# A nanobody against the glutamine amidotransferase domain of aminodeoxychorismate synthase

The surface this nanobody covers runs from a group of short helices, across neighbouring loops, to a strand bearing two arginines. It belongs to the type-1 glutamine amidotransferase domain of Streptomyces griseus aminodeoxychorismate synthase.

Target sequence: RTLLVDNYDSFTYNLFHYLSRANGREPEVIRNDDPAWRPGLLDAFDNVVLSPGPGTPHRPADFGLCARIAEEGRLPVLGVCLGHQGMALAHGARVGRAPEPRHGRTSAVRHDGTGLFEGLPQPLEVVRYHSLAVTELPPELEATAWSEDGVLMALRHRTLPLWGVQFHPESIGTQDGHRLLANFRDLTERHGRT

Starting binder: EVQLVESGGGLVRAGGSLRLSCAASLRSSDLYINWMGWFRQDPGKEREFVAAIVALGNRTSYPDSVKGRFTISKDNARNAVYLQMNNLKPEDTAVYYCAVEVFDDDDEDYYEYWGQGTQVTVSS

Backbone model:
Amino acid sequence: RTLLVDNYDSFTYNLFHYLSRANGREPEVIRNDDPAWRPGLLDAFDNVVLSPGPGTPHRPADFGLCARIAEEGRLPVLGVCLGHQGMALAHGARVGRAPEPRHGRTSAVRHDGTGLFEGLPQPLEVVRYHSLAVTELPPELEATAWSEDGVLMALRHRTLPLWGVQFHPESIGTQDGHRLLANFRDLTERHGRT
Amino acid sequence: EVQLVESGGGLVRAGGSLRLSCAASLRSSDLYINWMGWFRQDPGKEREFVAAIVALGNRTSYPDSVKGRFTISKDNARNAVYLQMNNLKPEDTAVYYCAVEVFDDDDEDYYEYWGQGTQVTVSS
């Protein structure tokens, strides 16, 4: 069971659909400022997905309760775009201006072929919607993918079950977005068996 | 622009405790704190990192020389940071500086600001 935390993203339905297909069941959706939130809510779920959204992860209102979830790492977490940036920021990364803003354009991404990227094409064609990017990583995080123009496009935490992608797997223009989300499901299952 | 107001320094005997405070005033709604922290400097030496805490989340960082004795905490609503210093030793004597890094949403870049420092003296 997936909890999808919505950062007021215009395209949350696409991510909802992709997750439903990957898991064979619909995710439960809450907003990043849901008044009914409590830490015990996570006990009912196997993993969490932090959605894209407008604004910047530096602004508390734009990232909301995602920050607590991303920091704690109680369950497997996948951060997408804003979710990726906020997760990185919560663990001490730097998020700043990308060399060029990208809004609906595709890029080739070189990746490590593991985890989220297991079995995916190399390079992978992805859709990008961002002006900010993760620019510096703390020792606890490691990059797992890069664009041709040197932008960090994916990361994982070395010890916690946290993954992030800067690009949009839920976009029709992203190659094998469904497979990436199925890989996140597989990573969740492995985490639960250990 | 960012202004830092520090307090809490002073003279204390070895084994004693002090609590330093620092509050940041942000002059623009486009400024967001990335982290706040404390550094210290002995006369004639380089400035030494003491403690930091991120604004988003609760990640803290300390060098081995103070780990277990010093605790940094924050109050995000007040843009304030606190350093609880326990079991103080004469070698902790220094000027302690509050520091903040802010992200400026207007130009999407980071800036560091520093306090004027407060003296901590630990007598044997």
């Amino acid at each position: 069971r997936t909890l999808l935390v919505d950062n007021y993203d215009s395209f949350t339905y696409n991510l909802f659909h992709y997750l439903s297909r990957a898991n064979g069941r619909e995710p439960e959706v809450i907003r990043n400022d849901d008044p009914a939130w409590r830490p015990g809510l996570l006990d009912a779920f196997d993993n969490v997905v932090l959605s894209p959204g407008p604004g910047t992860p530096h602004r508390p209102a734009d990232f909301g309760l995602c920050a607590r979830i991303a920091e704690e790492g109680r369950l497997p977490v996948l951060g997408v775009c804003l979710g990726h940036q906020g997760m990185a920021l919560a663990h001490g990364a730097r998020v700043g201006r990308a060399p060029e803003p990208r809004h609906g354009r595709t890029s080739a991404v070189r990746h490590d072929g593991t985890g989220l990227f297991e079995g995916l094409p190399q390079p992978l064609e992805v859709v990008r919607y961002h002006s900010l990017a993760v620019t510096e990583l703390p020792p606890e995080l490691e990059a797992t993918a890069w664009s041709e123009d040197g932008v960090l496009m994916a990361l994982r935490h070395r010890t916690l079950p946290l993954w992030g992608v800067q690009f949009h797997p839920e976009s029709i223009g992203t190659q094998d977005g469904h497979r990436l989300l199925a890989n996140f499901r597989d990573l969740t299952e492995r985490h639960g068996r250990t | 622009e960012v202004q830092l107001v520090e307090s809490g320094g002073g003279l204390v005997r070895a084994g004693g405790s002090l609590r330093l405070s620092c509050a940041a005033s942000l002059r623009s709604s486009d400024l967001y704190i990335n982290w706040m922290g404390w550094f210290r400097q002995d006369p004639g030496k380089e400035r030494e990192f003491v403690a930091a805490i991120v604004a988003l989340g609760n990640r803290t960082s300390y060098p081995d020389s103070v780990k277990g004795r010093f605790t940094i905490s924050k109050d995000n609503a007040r843009n304030a940071v606190y350093l609880q210093m326990n079991n103080l030793k004469p070698e902790d004597t220094a000027v302690y500086y509050c520091a903040v890094e802010v992200f400026d949403d207007d130009d999407e870049d980071y800036y560091e600001y520093w306090g004027q420092g407060t003296q901590v003296t630990v007598s044997s």

Numbering is sequential along each chain, without an antibody scheme. The binder's CDR1 meets target H58, R59 and P60. CDR2 covers the helical patch around target A67, L89 and A90, while CDR3 follows the strand from target R94 to R97. All structures and binding outcomes here are computed, and none is measured.

Each mutant is compared with the parent, the best design so far.

## The CDR2 edge

If R59Y is made in the binder, would you expect stronger or weaker binding?

Prediction: Stronger. The arginine forms a salt bridge with target E140 and a hydrogen bond to the backbone of target H91. Tyrosine instead hydrogen-bonds to target E140 and lies against target H91, G92 and E140. The ring's broader fit may outweigh the lost charge pair. R59Y is carried forward.

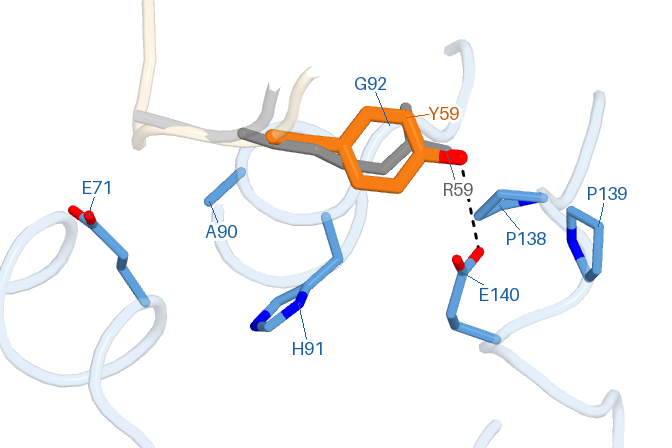
R59Y beside target H91, G92 and E140, with the old side chain gray, the new one orange and target residues blue. Only one of the repeated predictions is pictured each time, with dashes for its possible hydrogen bonds; the text follows the consensus of the predictions, so the two can differ.

## CDR3 and the helical patch

Is F103Y+D107T+D109Y expected to retain, exceed or fall short of the parent's binding?

Prediction: It falls short. Binder Y103 still touches target H58, but T107 loses the backbone hydrogen bond to target R97, and Y109 finds no lasting partner. Binder E108 also leaves target L132. A loosened CDR3 is a plausible cause, though no single mutation is isolated.

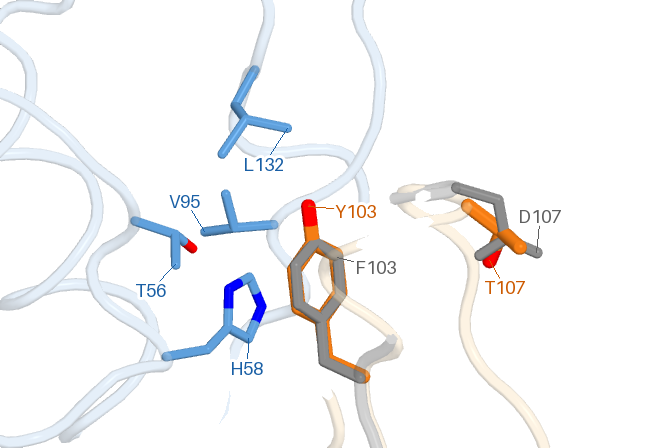
F103Y and D107T with target T56, H58, V95 and L132.

If L56H+F103M+Y110S were the only difference from the parent, would modelled binding stay the same?

Prediction: No, it would drop sharply. The mutant cannot be placed reliably on the target. In the parent, L56 nestles among target F63, A67, G86, L89 and A90, while F103 and Y110 both meet target H58. Making a nonpolar contact polar while removing two rings probably costs too much.

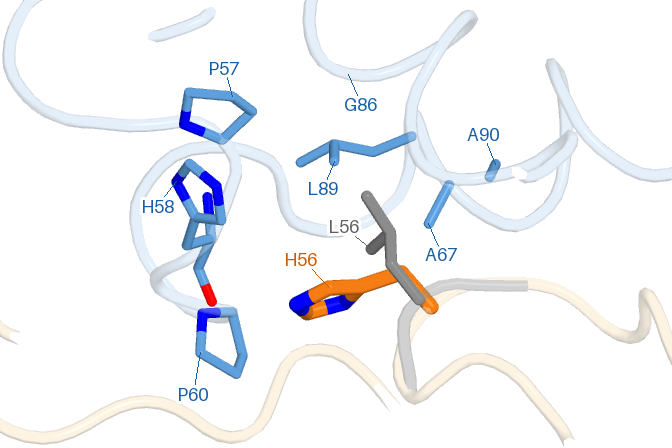
L56H, overlaid on the parent's pose, near target A67, L89 and A90.

Could you say whether G57S+F103W+Y110F is predicted to bind more tightly or more loosely than the parent?

Prediction: More tightly. Where glycine only grazes target E71 and A90, serine rests against both and hydrogen-bonds to the latter's backbone. Tryptophan keeps target H58 and extends to target G96 and L132. Phenylalanine stays on target R94 and V95 but gives up tyrosine's hydrogen bonds and its contact with target H58. The added coverage apparently outweighs these and a few other losses, although the credit cannot be divided. All three mutations join the parent.

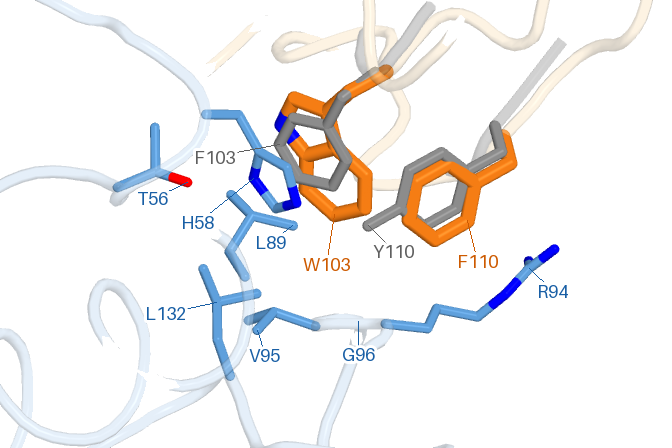
Y110F and F103W with target H58, R94, V95, G96 and L132.

Is E108N+D109Q+F110D computed to bind the target more tightly than the parent?

Prediction: No, binding is weaker. Binder D110 gains a salt bridge with target R94 but loses the ring's contact with target R94 and V95. Binder N108 reaches target L132 yet drops a backbone hydrogen bond to target R97, and Q109 remains peripheral. The new charge pair seems insufficient compensation.

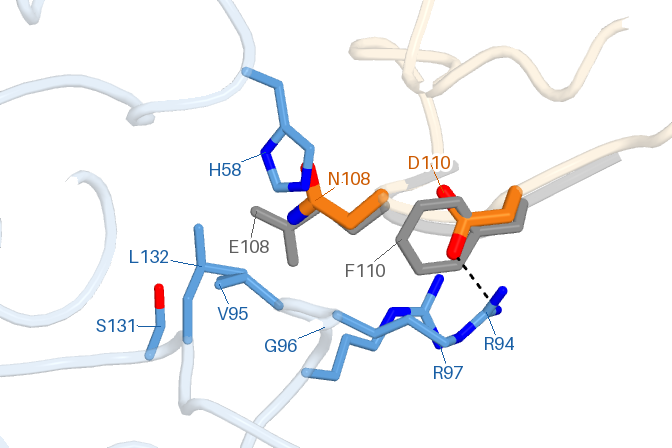
F110D and E108N with target R94, V95, R97 and L132.

## CDR2 and the surrounding contacts

Would N58T be expected to bind better or worse than the parent?

Prediction: Neither; about the same. Threonine keeps the backbone hydrogen bond to target E71 and adds side-chain contact and a further hydrogen bond there. These bring no evident benefit, so the binder keeps N58.

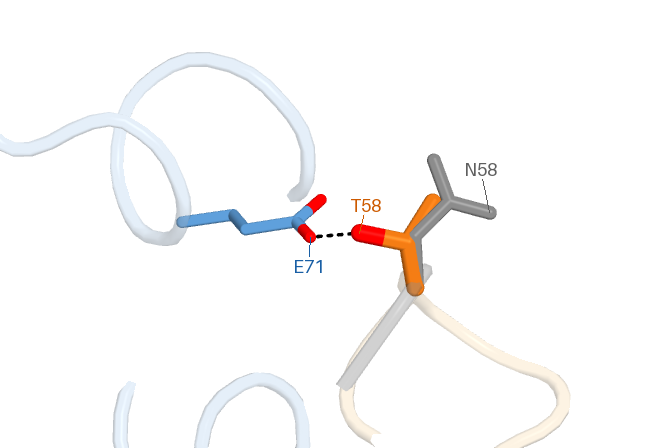
N58T beside target E71.

With Y59R+W103F+D105E, would you predict a stronger or weaker binder?

Prediction: Neither; it is comparable to the parent, which stays. Binder R59 regains its salt bridge with target E140, F103 loses target G96, and E105 preserves the aspartate's salt bridge with target R59. Since tyrosine outperforms arginine when tested alone, something may compensate here, perhaps binder E108's new contacts with target S131 and L132.

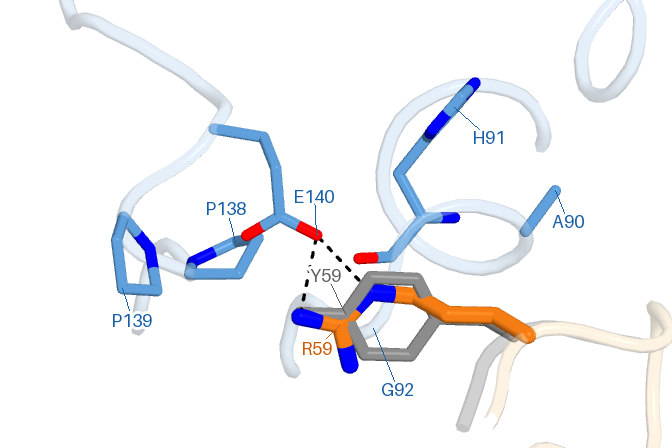
Y59R with target H91, G92 and E140.

Does the modelled binding of L56D+Y59H+E108R match, exceed or fall short of the parent's?

Prediction: It falls far short. No dependable complex emerges, so only the parent's contacts offer clues. Aspartate would put a charge against nonpolar target A67, L89 and A90, and arginine would approach the like-charged target R97. Histidine may also cover target H91 and G92 less well than tyrosine.

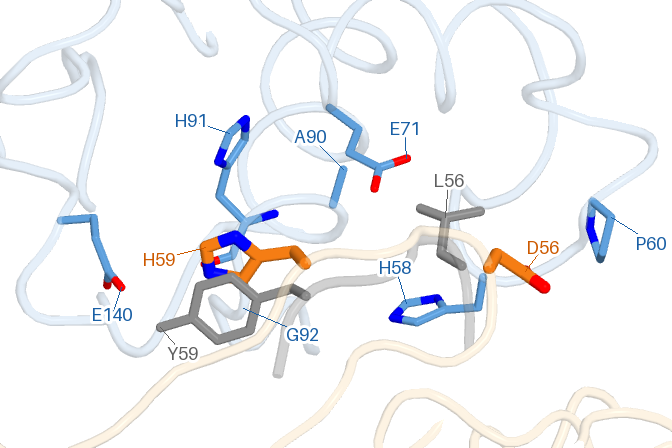
Y59H and L56D with target A90, H91, G92 and E140.

If S57W alone separated mutant from parent, would predicted binding be unchanged?

Prediction: No, it would decrease greatly. The mutant's position on the target is uncertain. The parent's serine fits against target E71 and A90; tryptophan lacks its hydroxyl and probably needs more room than this site offers.

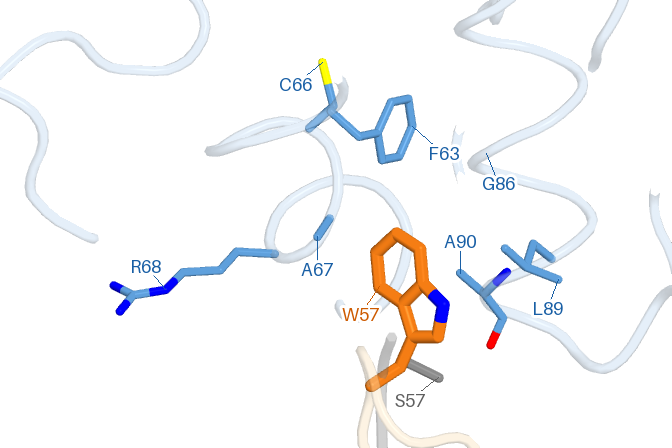
S57W with target F63, A67, L89 and A90.

Would you expect S57D+Y59T+W103Q to hold the target more tightly or more loosely than the parent does?

Prediction: Far more loosely. No bound arrangement is trustworthy. Aspartate would sit beside the negative target E71, while the other mutations remove rings that cover target H91 and H58. Repulsion and lost surface could both contribute.

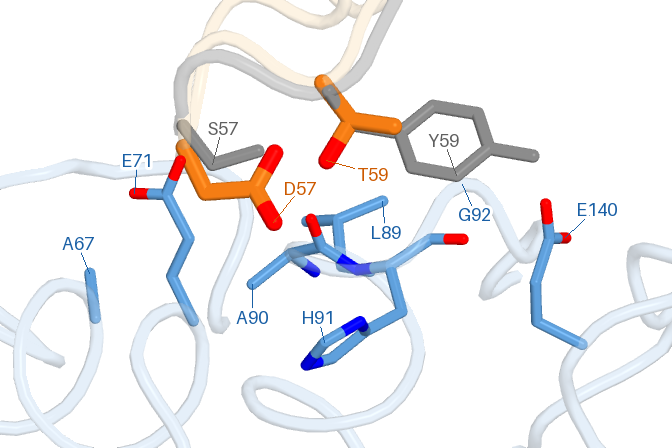
Y59T and S57D, overlaid on the parent's pose, with target E71, A90, H91 and E140.

## Across CDR1, CDR2 and CDR3

Is Y32V+Y59W+F110L predicted to bind more tightly than the parent?

Prediction: No, binding is essentially unchanged. Binder V32 keeps target R59 but loses target H58 and P60, and binder L110 loses target V95. Tryptophan preserves tyrosine's contacts and adds a hydrogen bond to the backbone of target H91, while binder S29 gains a backbone hydrogen bond to target R59. Gains and losses may cancel, and the parent stays.

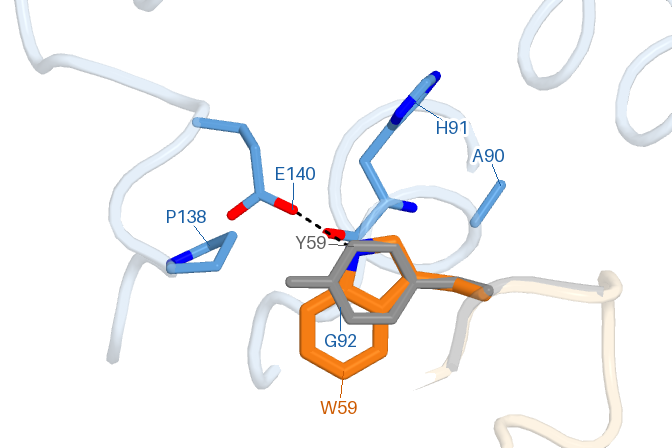
Y59W with target H91, G92 and E140.

Would Y32R+L56I+D105E bind better or worse than the parent in the model?

Prediction: Much worse. Binder R32 loses target P60 and brings a positive charge close to target R59. Binder I56 loses target A67, while E105 maintains the salt bridge with target R59. Repulsion between the arginines is a likely cause, though it is not tested alone.

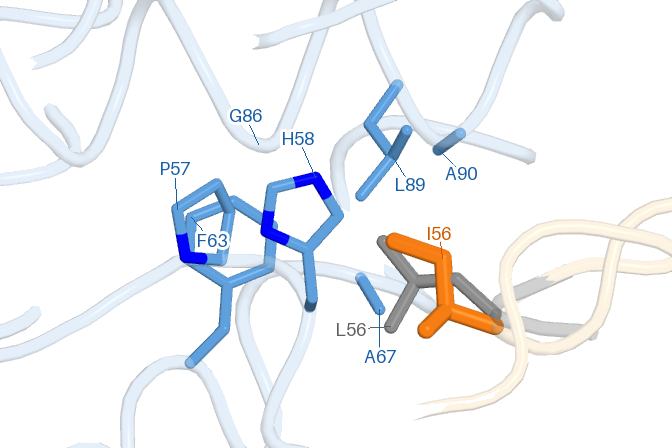
L56I with target F63, A67, L89 and A90.

If N34I+D107N+E108L is made, is the expected result a stronger or weaker binder?

Prediction: Weaker. Binder I34 makes fuller contact with target H58. Binder N107 and L108 keep their backbone hydrogen bonds to target R97, although leucine no longer lies against it. The contacts explain little, but removing two acids near an arginine may reduce electrostatic attraction.

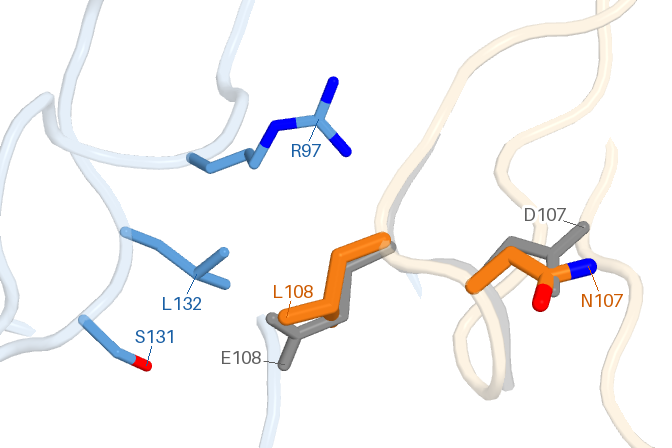
E108L and D107N with target R97, S131 and L132.

Is L56I+D105Q+E112K computed to retain, exceed or fall short of the parent's binding?

Prediction: It exceeds it. Binder I56 again holds target L89 and A90 without A67. Binder Q105 trades the salt bridge with target R59 for contact with target T56, and binder position 112 has no stable partner before or after. These contacts do not clearly explain the gain. L56I also appears in a much poorer mutant, so it can only be called tolerated in this combination. All three mutations are carried forward.

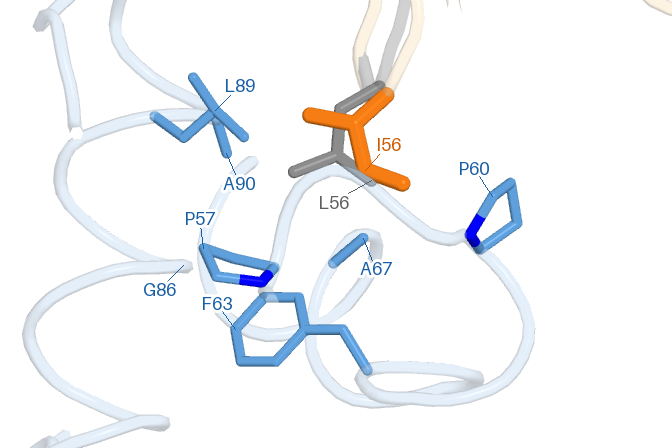
L56I with target P60, A67, L89 and A90.

With S57I as the only change to this parent, would computed binding stay the same?

Prediction: No, it would fall steeply. The mutant has no convincing placement. Isoleucine's side chain cannot reproduce serine's hydrogen bond to the backbone of target A90 and, like tryptophan, probably crowds the site.

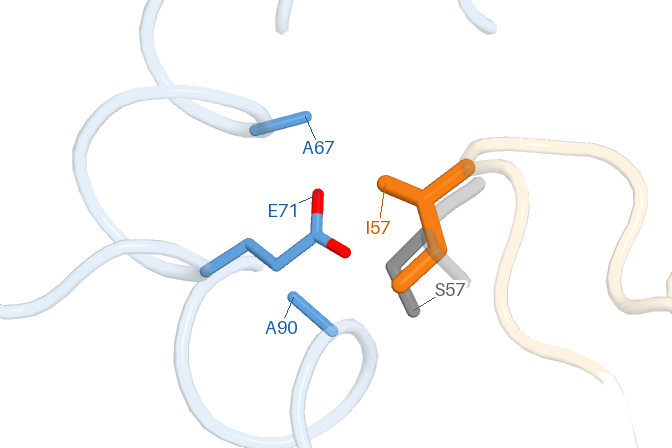
S57I with target A67, E71 and A90.

## The whole interface

The best design carries G57S+R59Y+F103W+Y110F together with L56I+D105Q+E112K. It is predicted to bind far better than the starting nanobody, with a confidently modelled interface.

Final binder: EVQLVESGGGLVRAGGSLRLSCAASLRSSDLYINWMGWFRQDPGKEREFVAAIVAISNYTSYPDSVKGRFTISKDNARNAVYLQMNNLKPEDTAVYYCAVEVWDQDDEDFYKYWGQGTQVTVSS

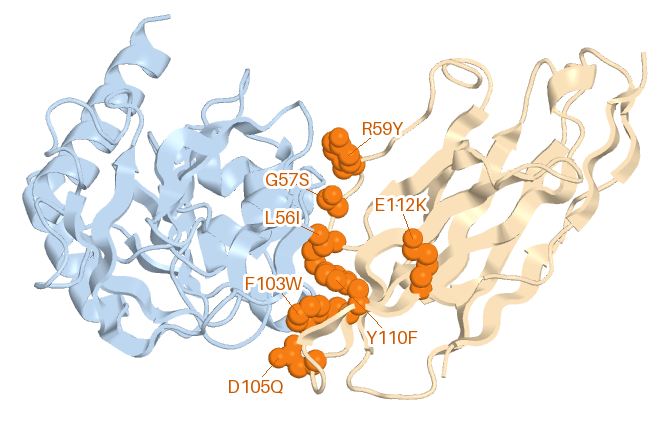
The final complex, with the target pale blue, the binder pale orange and side chains that differ from the start as orange spheres.

In CDR2, the predictions favor leucine or isoleucine at binder position 56, against target L89 and A90. They favor a small hydrogen-bond donor, serine, at 57, and an aromatic ring at 59 across target H91, G92 and E140.

In CDR3, they favor an aromatic residue at binder position 103 over target H58 and L132, and a hydrophobic one at 110 on target R94 and V95. They also favor keeping binder D107 and E108 beside target R97. Binder E101 pairs with target R94 but is never varied.

The clearest thing to avoid is bulk at binder position 57. Combined mutations also argue, less directly, against polar or charged residues at 56, small polar replacements for the CDR3 rings, and positive charge facing target R59 or R97.